Engineer: The target is a bacterial NlpC/P60 domain-containing protein: MKIKLDDLIGLPFIDGGRDPAVGFDCWGLSSEVFRRYGIELPDYKISCEDASRISNQIDAQKPYWQKCEGEIPVPALVVIRFAVYCDHTGVYIGQGRFIHTRKEVGVNIDRMDHPAWAKRIEGFYVPGVTRQ

The starting antibody Fv, numbered sequentially along each chain, is: VH: QVQLVQSGAEVKKPGASVKVSCKASGYTFTRYIINWMRQAPGQGLEWMGWINVTTRLLKYADKFQGRVTFTLDTSISTAYMELSRLRSDDTAVYYCARQPKYTLYLDYWGQGTLVTVSS VL: DVVMTQSPLSLPVTLGQPASISCRSSQSLFFPTFGTLLHWYLQKPGQSPQLLIYKVSNRFSGVPDRFSGSGSGTDFTLKISRVEAEDVGVYYCMQSYSTQDTFGQGTKLEIK

The two are predicted to dock like this:
């Protein structure tokens, strides 16, 4: 069965957003997409506008997060450099595409091989343990 | 001090290959992109491609596809550009430059490497 | 592929006078979240290129305030309010928006 994500497209960016009826920030959206694939992610309970904290959480939870080396599974967390001091997350959904949300853009699907994204990717990560 | 130091000048015959090194210091090499450019005598800058040092994703300019290869040795903070099947019109100064992921400008450039291709 | 077109290609200027260099892209260089990815470089005689202006109008660290950039969409301008002898060299615009990073042809600034 195909995982359905179409209802997420166009939802607004909401700082701290975790509710598909209202909107998401980058972590909230990433968590929802993983949940649809049957994977429960930790809720770090931090603002996506403080995106440096998301990077710090991934680093602090290294046994849980494993960096992909080579072929990227579906789903995989995509970490992207947005500014000097913040990271951004999205979810790789196959065929060179990832889903994410940005302030003033909302939820959309972009291609990882576009230079705006390919140049800024820091890595792809999967949970190293079973679903939580 | 951010610095990019390139290998020395080379003289090659047509049909040979050349490998130019670019050693980075003064910053975290794996957090950036490296671009390669060249400049033929009396001409403008020509972009050859980039490599994301973090992920090893790369893009070659269409003109060089099939002749150019970018590689990295992150243990010594060094990027390499190899150009094969050299022709006389490959005579140029070759540059590496650092590209921050945030701004995508080229803030620090190597000193350039003159490659001369002559019979 | 994005084509970058500079004019003029040769710019003789009297010391102390203003100079203006035009750069046109074949498509918009604006990307949501990241802005307009258009940058200006100066290559002084015998030197590597150096960054002057990034993202249209931002001066890089250490660049004198006589340099300014402006523009939007596909039309961009680099201005020097009063040309000094050290400003001699070739000026390039560069875009980092597309799949390939491309430079304009260059504008050679000379003191006449």
């Amino acid at each position: 069965m195909k995982i359905k994500l179409d209802d997420l497209i166009g939802l607004p960016f909401i700082d701290g957003g975790r509710d598909p009826a209202v909107g998401f920030d980058c972590w909230g959206l990433s968590s929802e997409v993983f949940r649809r694939y049957g994977i429960e992610l930790p809720d770090y309970k931090i603002s996506c506008e403080d995106a440096s904290r998301i990077s710090n959480q991934i680093d602090a939870q290294k046994p849980y997060w494993q960096k992909c080396e080579g072929e990227i599974p579906v789903p995989a967390l995509v970490v992207i450099r947005f500014a000097v001091y913040c990271d951004h997350t999205g979810v790789y959904i196959g065929q060179g595409r990832f889903i994410h949300t940005r302030k003033e853009v909302g939820v959309n699907i972009d291609r990882m091989d576009h230079p705006a994204w390919a140049k800024r990717i820091e890595g792809f990560y999967v949970p190293g343990v079973t679903r939580q | 001090q951010v610095q990019l130091v390139q290998s020395g000048a080379e003289v090659k015959k047509p049909g040979a290959s050349v490998k130019v090194s670019c050693k980075a210091s003064g910053y975290t090499f794996t957090r950036y992109i490296i671009n390669w450019m060249r400049q033929a005598p009396g001409q403008g800058l020509e972009w050859m491609g980039w490599i994301n040092v973090t992920t090893r994703l790369l893009k070659y300019a269409d003109k060089f596809q099939g002749r150019v290869t970018f590689t990295l040795d992150t243990s010594i903070s060094t990027a390499y550009m190899e150009l094969s099947r050299l022709r006389s019109d490959d005579t140029a100064v070759y540059y590496c430059a650092r590209q921050p992921k945030y701004t995508l400008y080229l803030d620090y450039w190597g000193q350039g490497t003159l490659v001369t291709v002559s019979s | 592929d994005v084509v970058m077109t500079q004019s003029p290609l040769s710019l003789p200027v009297t010391l102390g006078q203003p100079a203006s260099i035009s750069c046109r892209s074949s498509q918009s260089l604006f990307f949501p979240t990241f802005g307009t990815l258009l940058h200006w470089y100066l290559q002084k005689p015998g030197q590597s290129p150096q960054l002057l202006i990034y993202k249209v109008s931002n001066r890089f660290s250490g660049v004198p305030d006589r340099f300014s950039g402006s523009g939007s969409g596909t039309d961009f301008t680099l201005k020097i309010s009063r040309v000094e002898a050290e400003d001699v060299g070739v000026y390039y615009c560069m875009q980092s928006y597309s799949t390939q990073d491309t430079f304009g042809q260059g504008t050679k600034l000379e003191i006449k």

Analyst: The structures and binding effects here, however plausible, are computed rather than measured.

Engineer: The first candidate is VH Arg31 to Tyr. The arginine sits near a like charge, target Arg81. Should this bind worse than the start?

Analyst: Yes, far worse in the prediction. The tyrosine cannot be placed reliably, so the contacts do not explain why removing an apparent repulsion hurts. The start remains the running best.

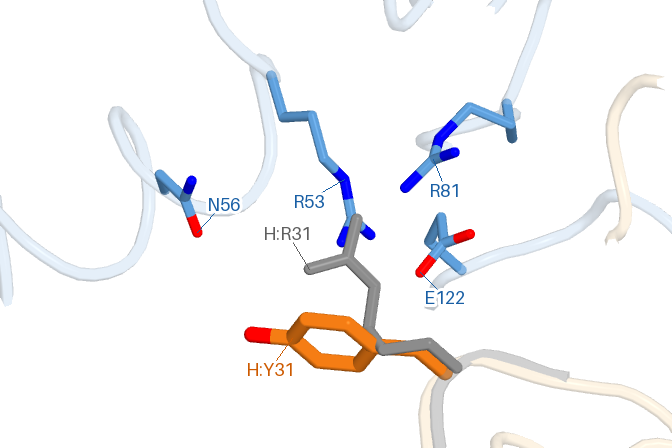
VH Arg31 to Tyr, with the old side chain gray, the new one orange, and target Arg53, Asn56, Arg81 and Glu122 blue. Dashes in these pictures mark polar contacts in a single prediction; the description keeps to bonds found in a majority of the models.

Engineer: VL Asp101 forms a salt bridge with target Lys119. Classify Asp101 to Tyr as affinity-enhancing, affinity-reducing or neutral.

Analyst: Predicted to be strongly affinity-reducing. The new geometry is uncertain, but a neutral ring cannot replace the carboxylate's charge, which probably accounts for the loss.

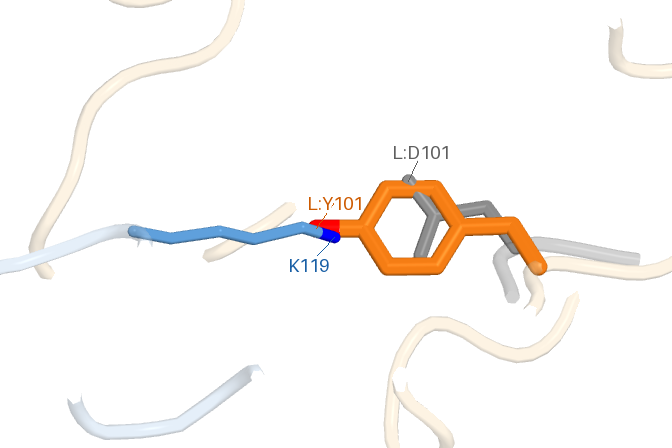
VL Asp101 to Tyr, overlaid on the earlier design's pose, with target Lys119.

Engineer: VL Thr33 rests against target Phe82 and hydrogen-bonds to target Arg102. Rate Thr33 to Ile for binding.

Analyst: Harmful, by prediction. No dependable pose emerges. Isoleucine keeps the branching but lacks the hydroxyl, suggesting that the target arginine needs a polar partner.

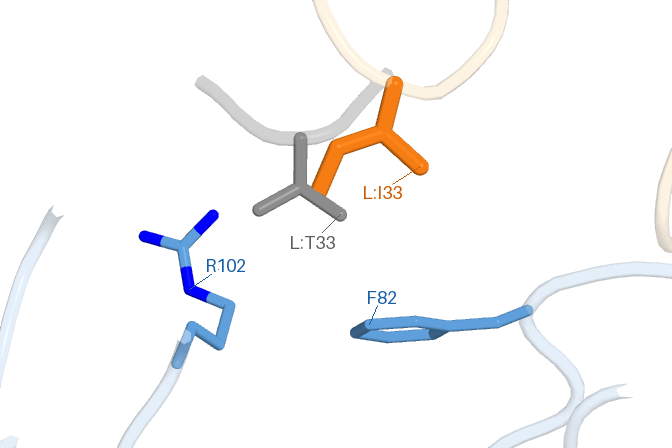
VL Thr33 to Ile, with target Phe82 and Arg102.

Engineer: VH Trp50 lies against Ala118 and Lys119 in a target helix. Trp50 to Tyr: good idea or bad?

Analyst: Bad; modelled binding drops. The tyrosine's placement is unclear, though its smaller ring may cover the helix less well.

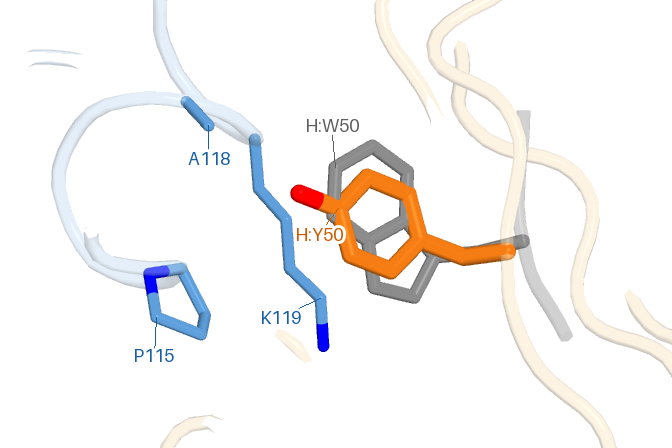
VH Trp50 to Tyr, with target Pro115, Ala118 and Lys119.

Engineer: The backbone of VL Pro32 hydrogen-bonds to target Arg102. Should Pro32 to Ser bind worse than the running best?

Analyst: No, it is expected to bind about the same, so proline stays. Serine makes no lasting target contact, which suggests that this backbone bond contributes little.

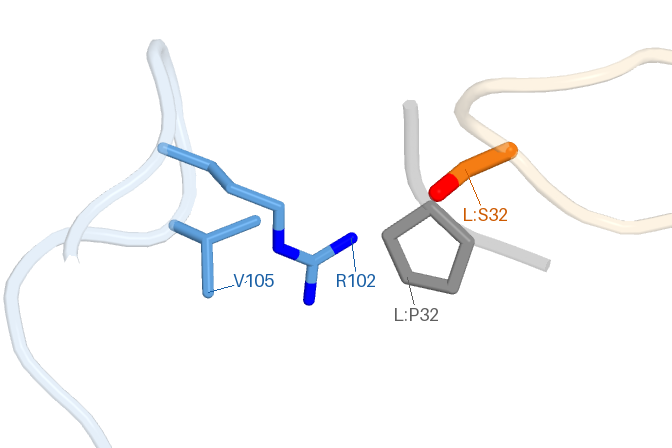
VL Pro32 to Ser, with target Arg102 and Val105.

Engineer: VH Tyr102 touches target Phe82, Ala83 and Val84, and its backbone hydrogen-bonds to target Arg120. How would you classify Tyr102 to Glu?

Analyst: Affinity-enhancing in the prediction, and it becomes the running best. Glutamate still touches target Ala83 and Val84 and adds a salt bridge to Arg81 on the target strand. Pairing that charge apparently outweighs losing the ring.

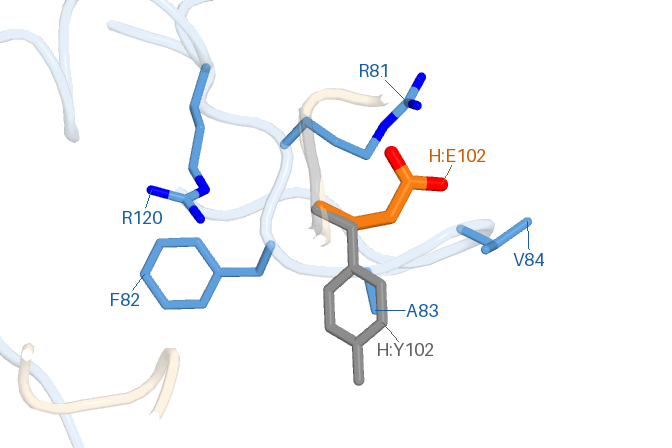
VH Tyr102 to Glu, with target Arg81, Phe82, Ala83, Val84 and Arg120.

Engineer: VL Phe31 nestles against target His114, Ala116 and Trp117. How do you rate Phe31 to Asn?

Analyst: Computed to be harmful. Asparagine finds no stable contact, and VL Pro32 loses its bond to target Arg102, although the VH Glu102 backbone gains one to target Arg120. A small amide probably cannot replace phenylalanine against this ring-rich patch.

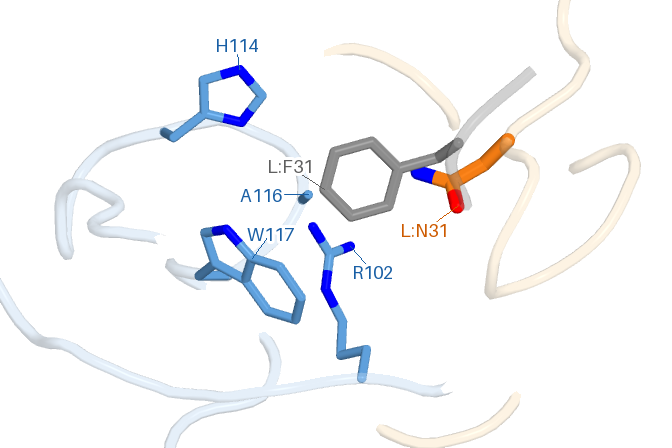
VL Phe31 to Asn, with target Arg102, His114, Ala116 and Trp117.

Engineer: VH Thr54 leans on target Glu122. Is Thr54 to Ser a good or bad idea?

Analyst: Good; predicted affinity rises, and serine joins VH Glu102 in the running best. It hydrogen-bonds to the backbone of target Glu122, while VL Phe31 loses contact with target Trp117. Dropping the methyl may let the hydroxyl approach the strand more closely.

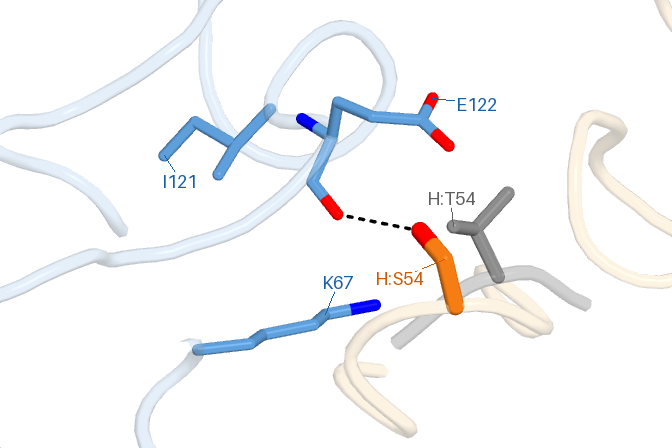
VH Thr54 to Ser, with target Lys67, Ile121 and Glu122.

Engineer: VH Ile33 packs against target Lys119. Would Ile33 to Asn weaken binding?

Analyst: No, this candidate is expected to bind better and is carried forward. Asparagine hydrogen-bonds to the backbone of target Lys119, and the VL Ser96 backbone also gains a bond to that lysine. VH Asn52 loses its bond there, and VH Gln99 and Lys101 lose their packing on it. The new polar arrangement seems worth the trade.

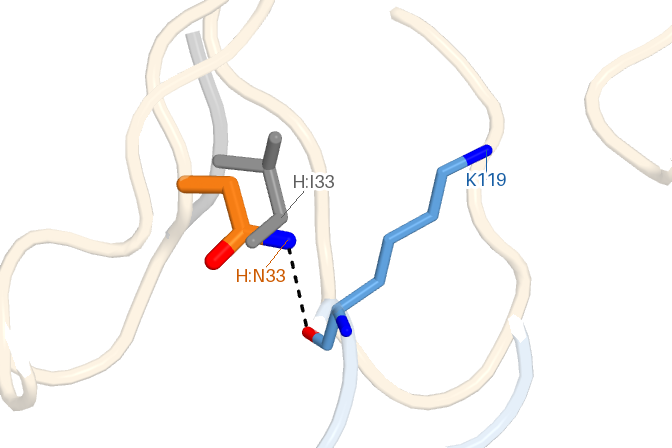
VH Ile33 to Asn, with target Lys119.

Engineer: VH Thr30 only grazes target Glu122. Does Thr30 to Ile enhance affinity, reduce it or leave it alone?

Analyst: It is predicted to be neutral, so threonine stays. Isoleucine makes the same marginal contact, and the position is probably too peripheral for this substitution to matter.

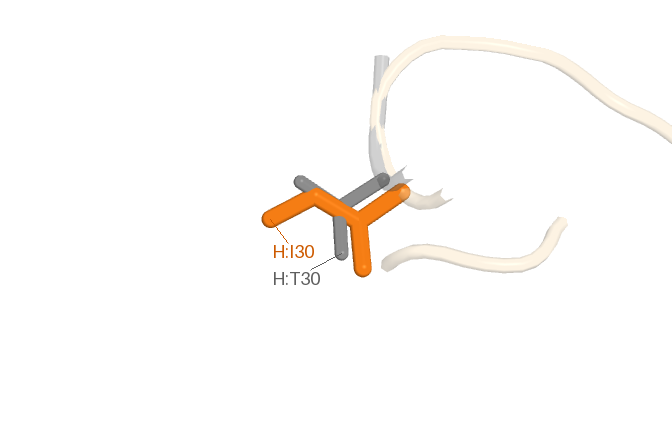
VH Thr30 to Ile, with no target residue close enough to draw.

Engineer: VH Asn33 now bonds to the backbone of target Lys119. Rate Asn33 to Pro.

Analyst: Harmful, as modelled. Proline scarcely reaches the lysine. VH Asn52 and Ser54 gain bonds to the target backbone and VH Lys101 touches target Lys119 again, but VL Ser96 loses its bond and VH Leu57 leaves target Ala118. Proline's inability to donate a hydrogen bond is a likely cause.

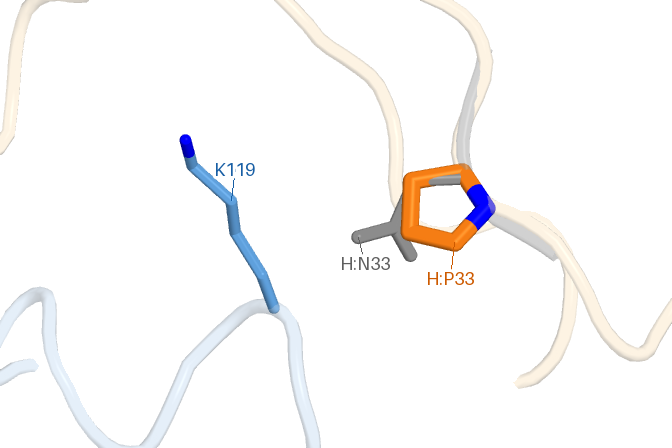
VH Asn33 to Pro, with target Lys119.

Engineer: VH Asn52 hydrogen-bonds to the backbone of target Ala118 and Ile121. Asn52 to Asp: good or bad for binding?

Analyst: Bad; computed binding falls sharply. Aspartate merely brushes target Ile121. Despite some new contacts elsewhere, VH Lys101 loses its salt bridge to target Glu122, and VH Leu57 comes off target Ala118. Presumably the backbone carbonyls need the amide's donor and repel a carboxylate.

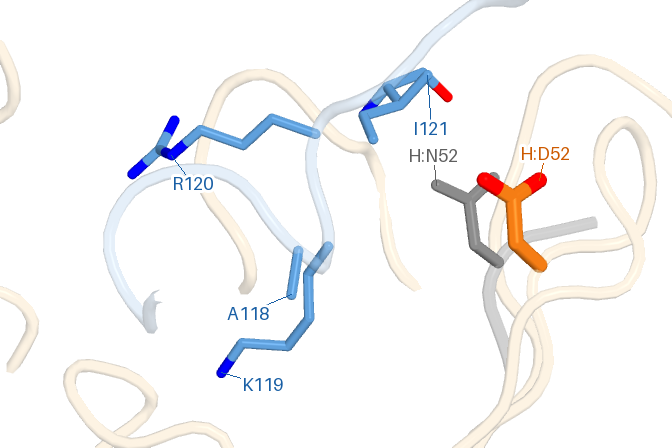
VH Asn52 to Asp, with target Ala118, Lys119, Arg120 and Ile121.

Engineer: VL Thr33 touches target Phe82 and Arg102, hydrogen-bonding to the latter. Should Thr33 to Asn bind worse than the running best?

Analyst: No, predicted binding is about the same, and threonine is retained. Asparagine keeps those contacts and bonds to the backbone of target Lys103, while VL Pro32 regains its bond to target Arg102. Given the isoleucine result, a polar partner for that arginine seems to matter more than extra bonds.

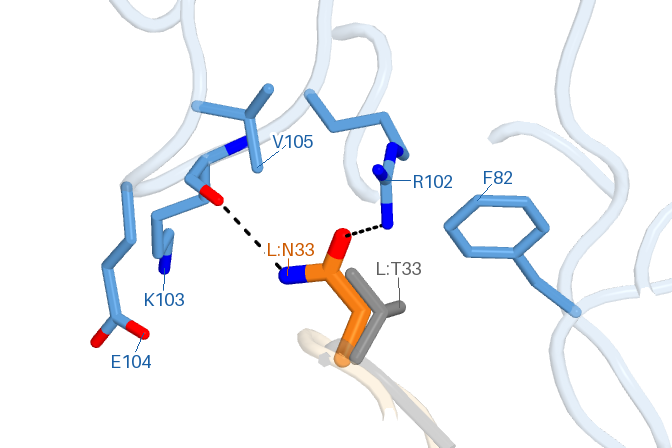
VL Thr33 to Asn, with target Phe82, Arg102 and Lys103.

Engineer: In the running best, VL Pro32 only skims target Arg102. Classify Pro32 to Trp.

Analyst: Expected to be affinity-reducing. Tryptophan reaches target Glu104, and the backbones of VH Glu102 and VL Ser98 gain bonds to target Arg120 and Lys119, respectively, but VH Leu57 loses target Ala118. Since serine is tolerated, the bulk may be shifting the fit.

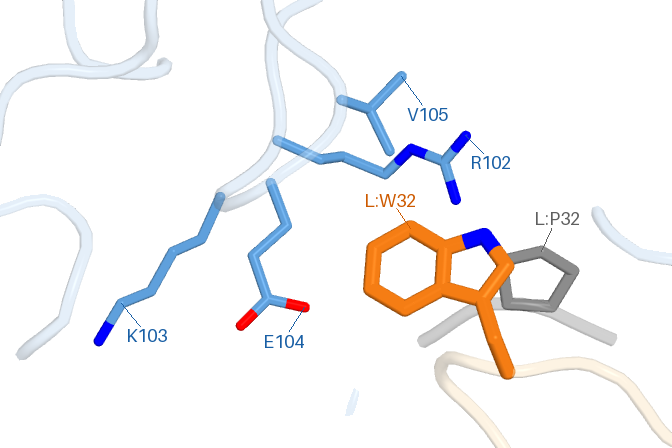
VL Pro32 to Trp, with target Arg102, Lys103, Glu104 and Val105.

Engineer: VH Arg31 still lies near target Arg81. What is your rating of Arg31 to Lys?

Analyst: Neutral, by prediction, so arginine stays. Lysine leaves the like charges close together. A flexible, positive side chain seems to suit this position better than tyrosine, for reasons the contacts do not reveal.

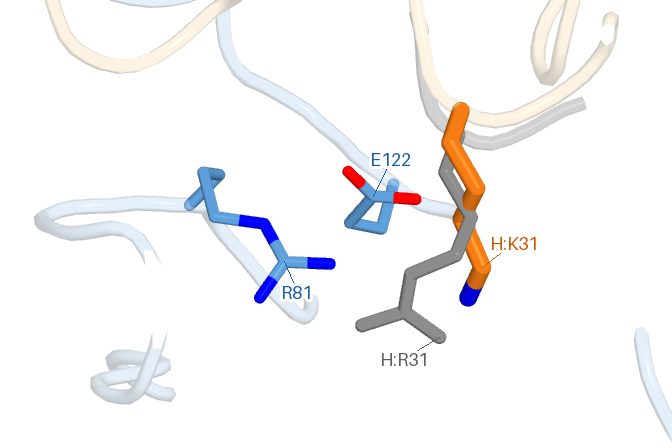
VH Arg31 to Lys, with target Arg81 and Glu122.

Engineer: Which design is best overall?

Analyst: The one combining VH Tyr102 to Glu, VH Thr54 to Ser and VH Ile33 to Asn. It is predicted to bind far better than the start, with moderate confidence in the interface.

Its sequence is: VH: QVQLVQSGAEVKKPGASVKVSCKASGYTFTRYNINWMRQAPGQGLEWMGWINVSTRLLKYADKFQGRVTFTLDTSISTAYMELSRLRSDDTAVYYCARQPKETLYLDYWGQGTLVTVSS VL: DVVMTQSPLSLPVTLGQPASISCRSSQSLFFPTFGTLLHWYLQKPGQSPQLLIYKVSNRFSGVPDRFSGSGSGTDFTLKISRVEAEDVGVYYCMQSYSTQDTFGQGTKLEIK

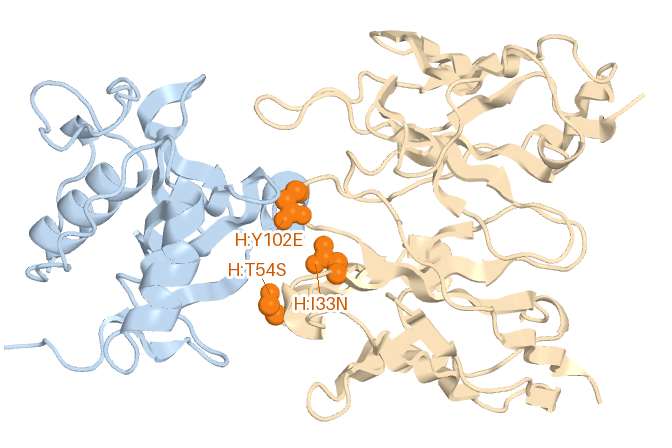
The final complex, with the target pale blue, the binder pale orange and the side chains that differ from the start as orange spheres.

Engineer: What does this target want from a binder?

Analyst: The predictions favor compact hydrogen-bond donors along the target backbone from Ala118 to Glu122, supplied by VH Asn33, Asn52 and Ser54. They also favor paired charges: VH Glu102 with target Arg81, VL Asp101 with target Lys119 and, though never varied, VH Lys101 with target Glu122. Aromatic rings at VH Trp50 and VL Phe31 cover the target helix, while threonine or asparagine at VL position 33 partners target Arg102. VH position 31 accepts arginine or lysine.

They argue against shrinking those aromatics, putting aspartate at VH position 52 or proline at VH position 33, and removing the polar group at VL position 33. Bulky rings are also disfavored at VH position 31 and VL positions 32 and 101.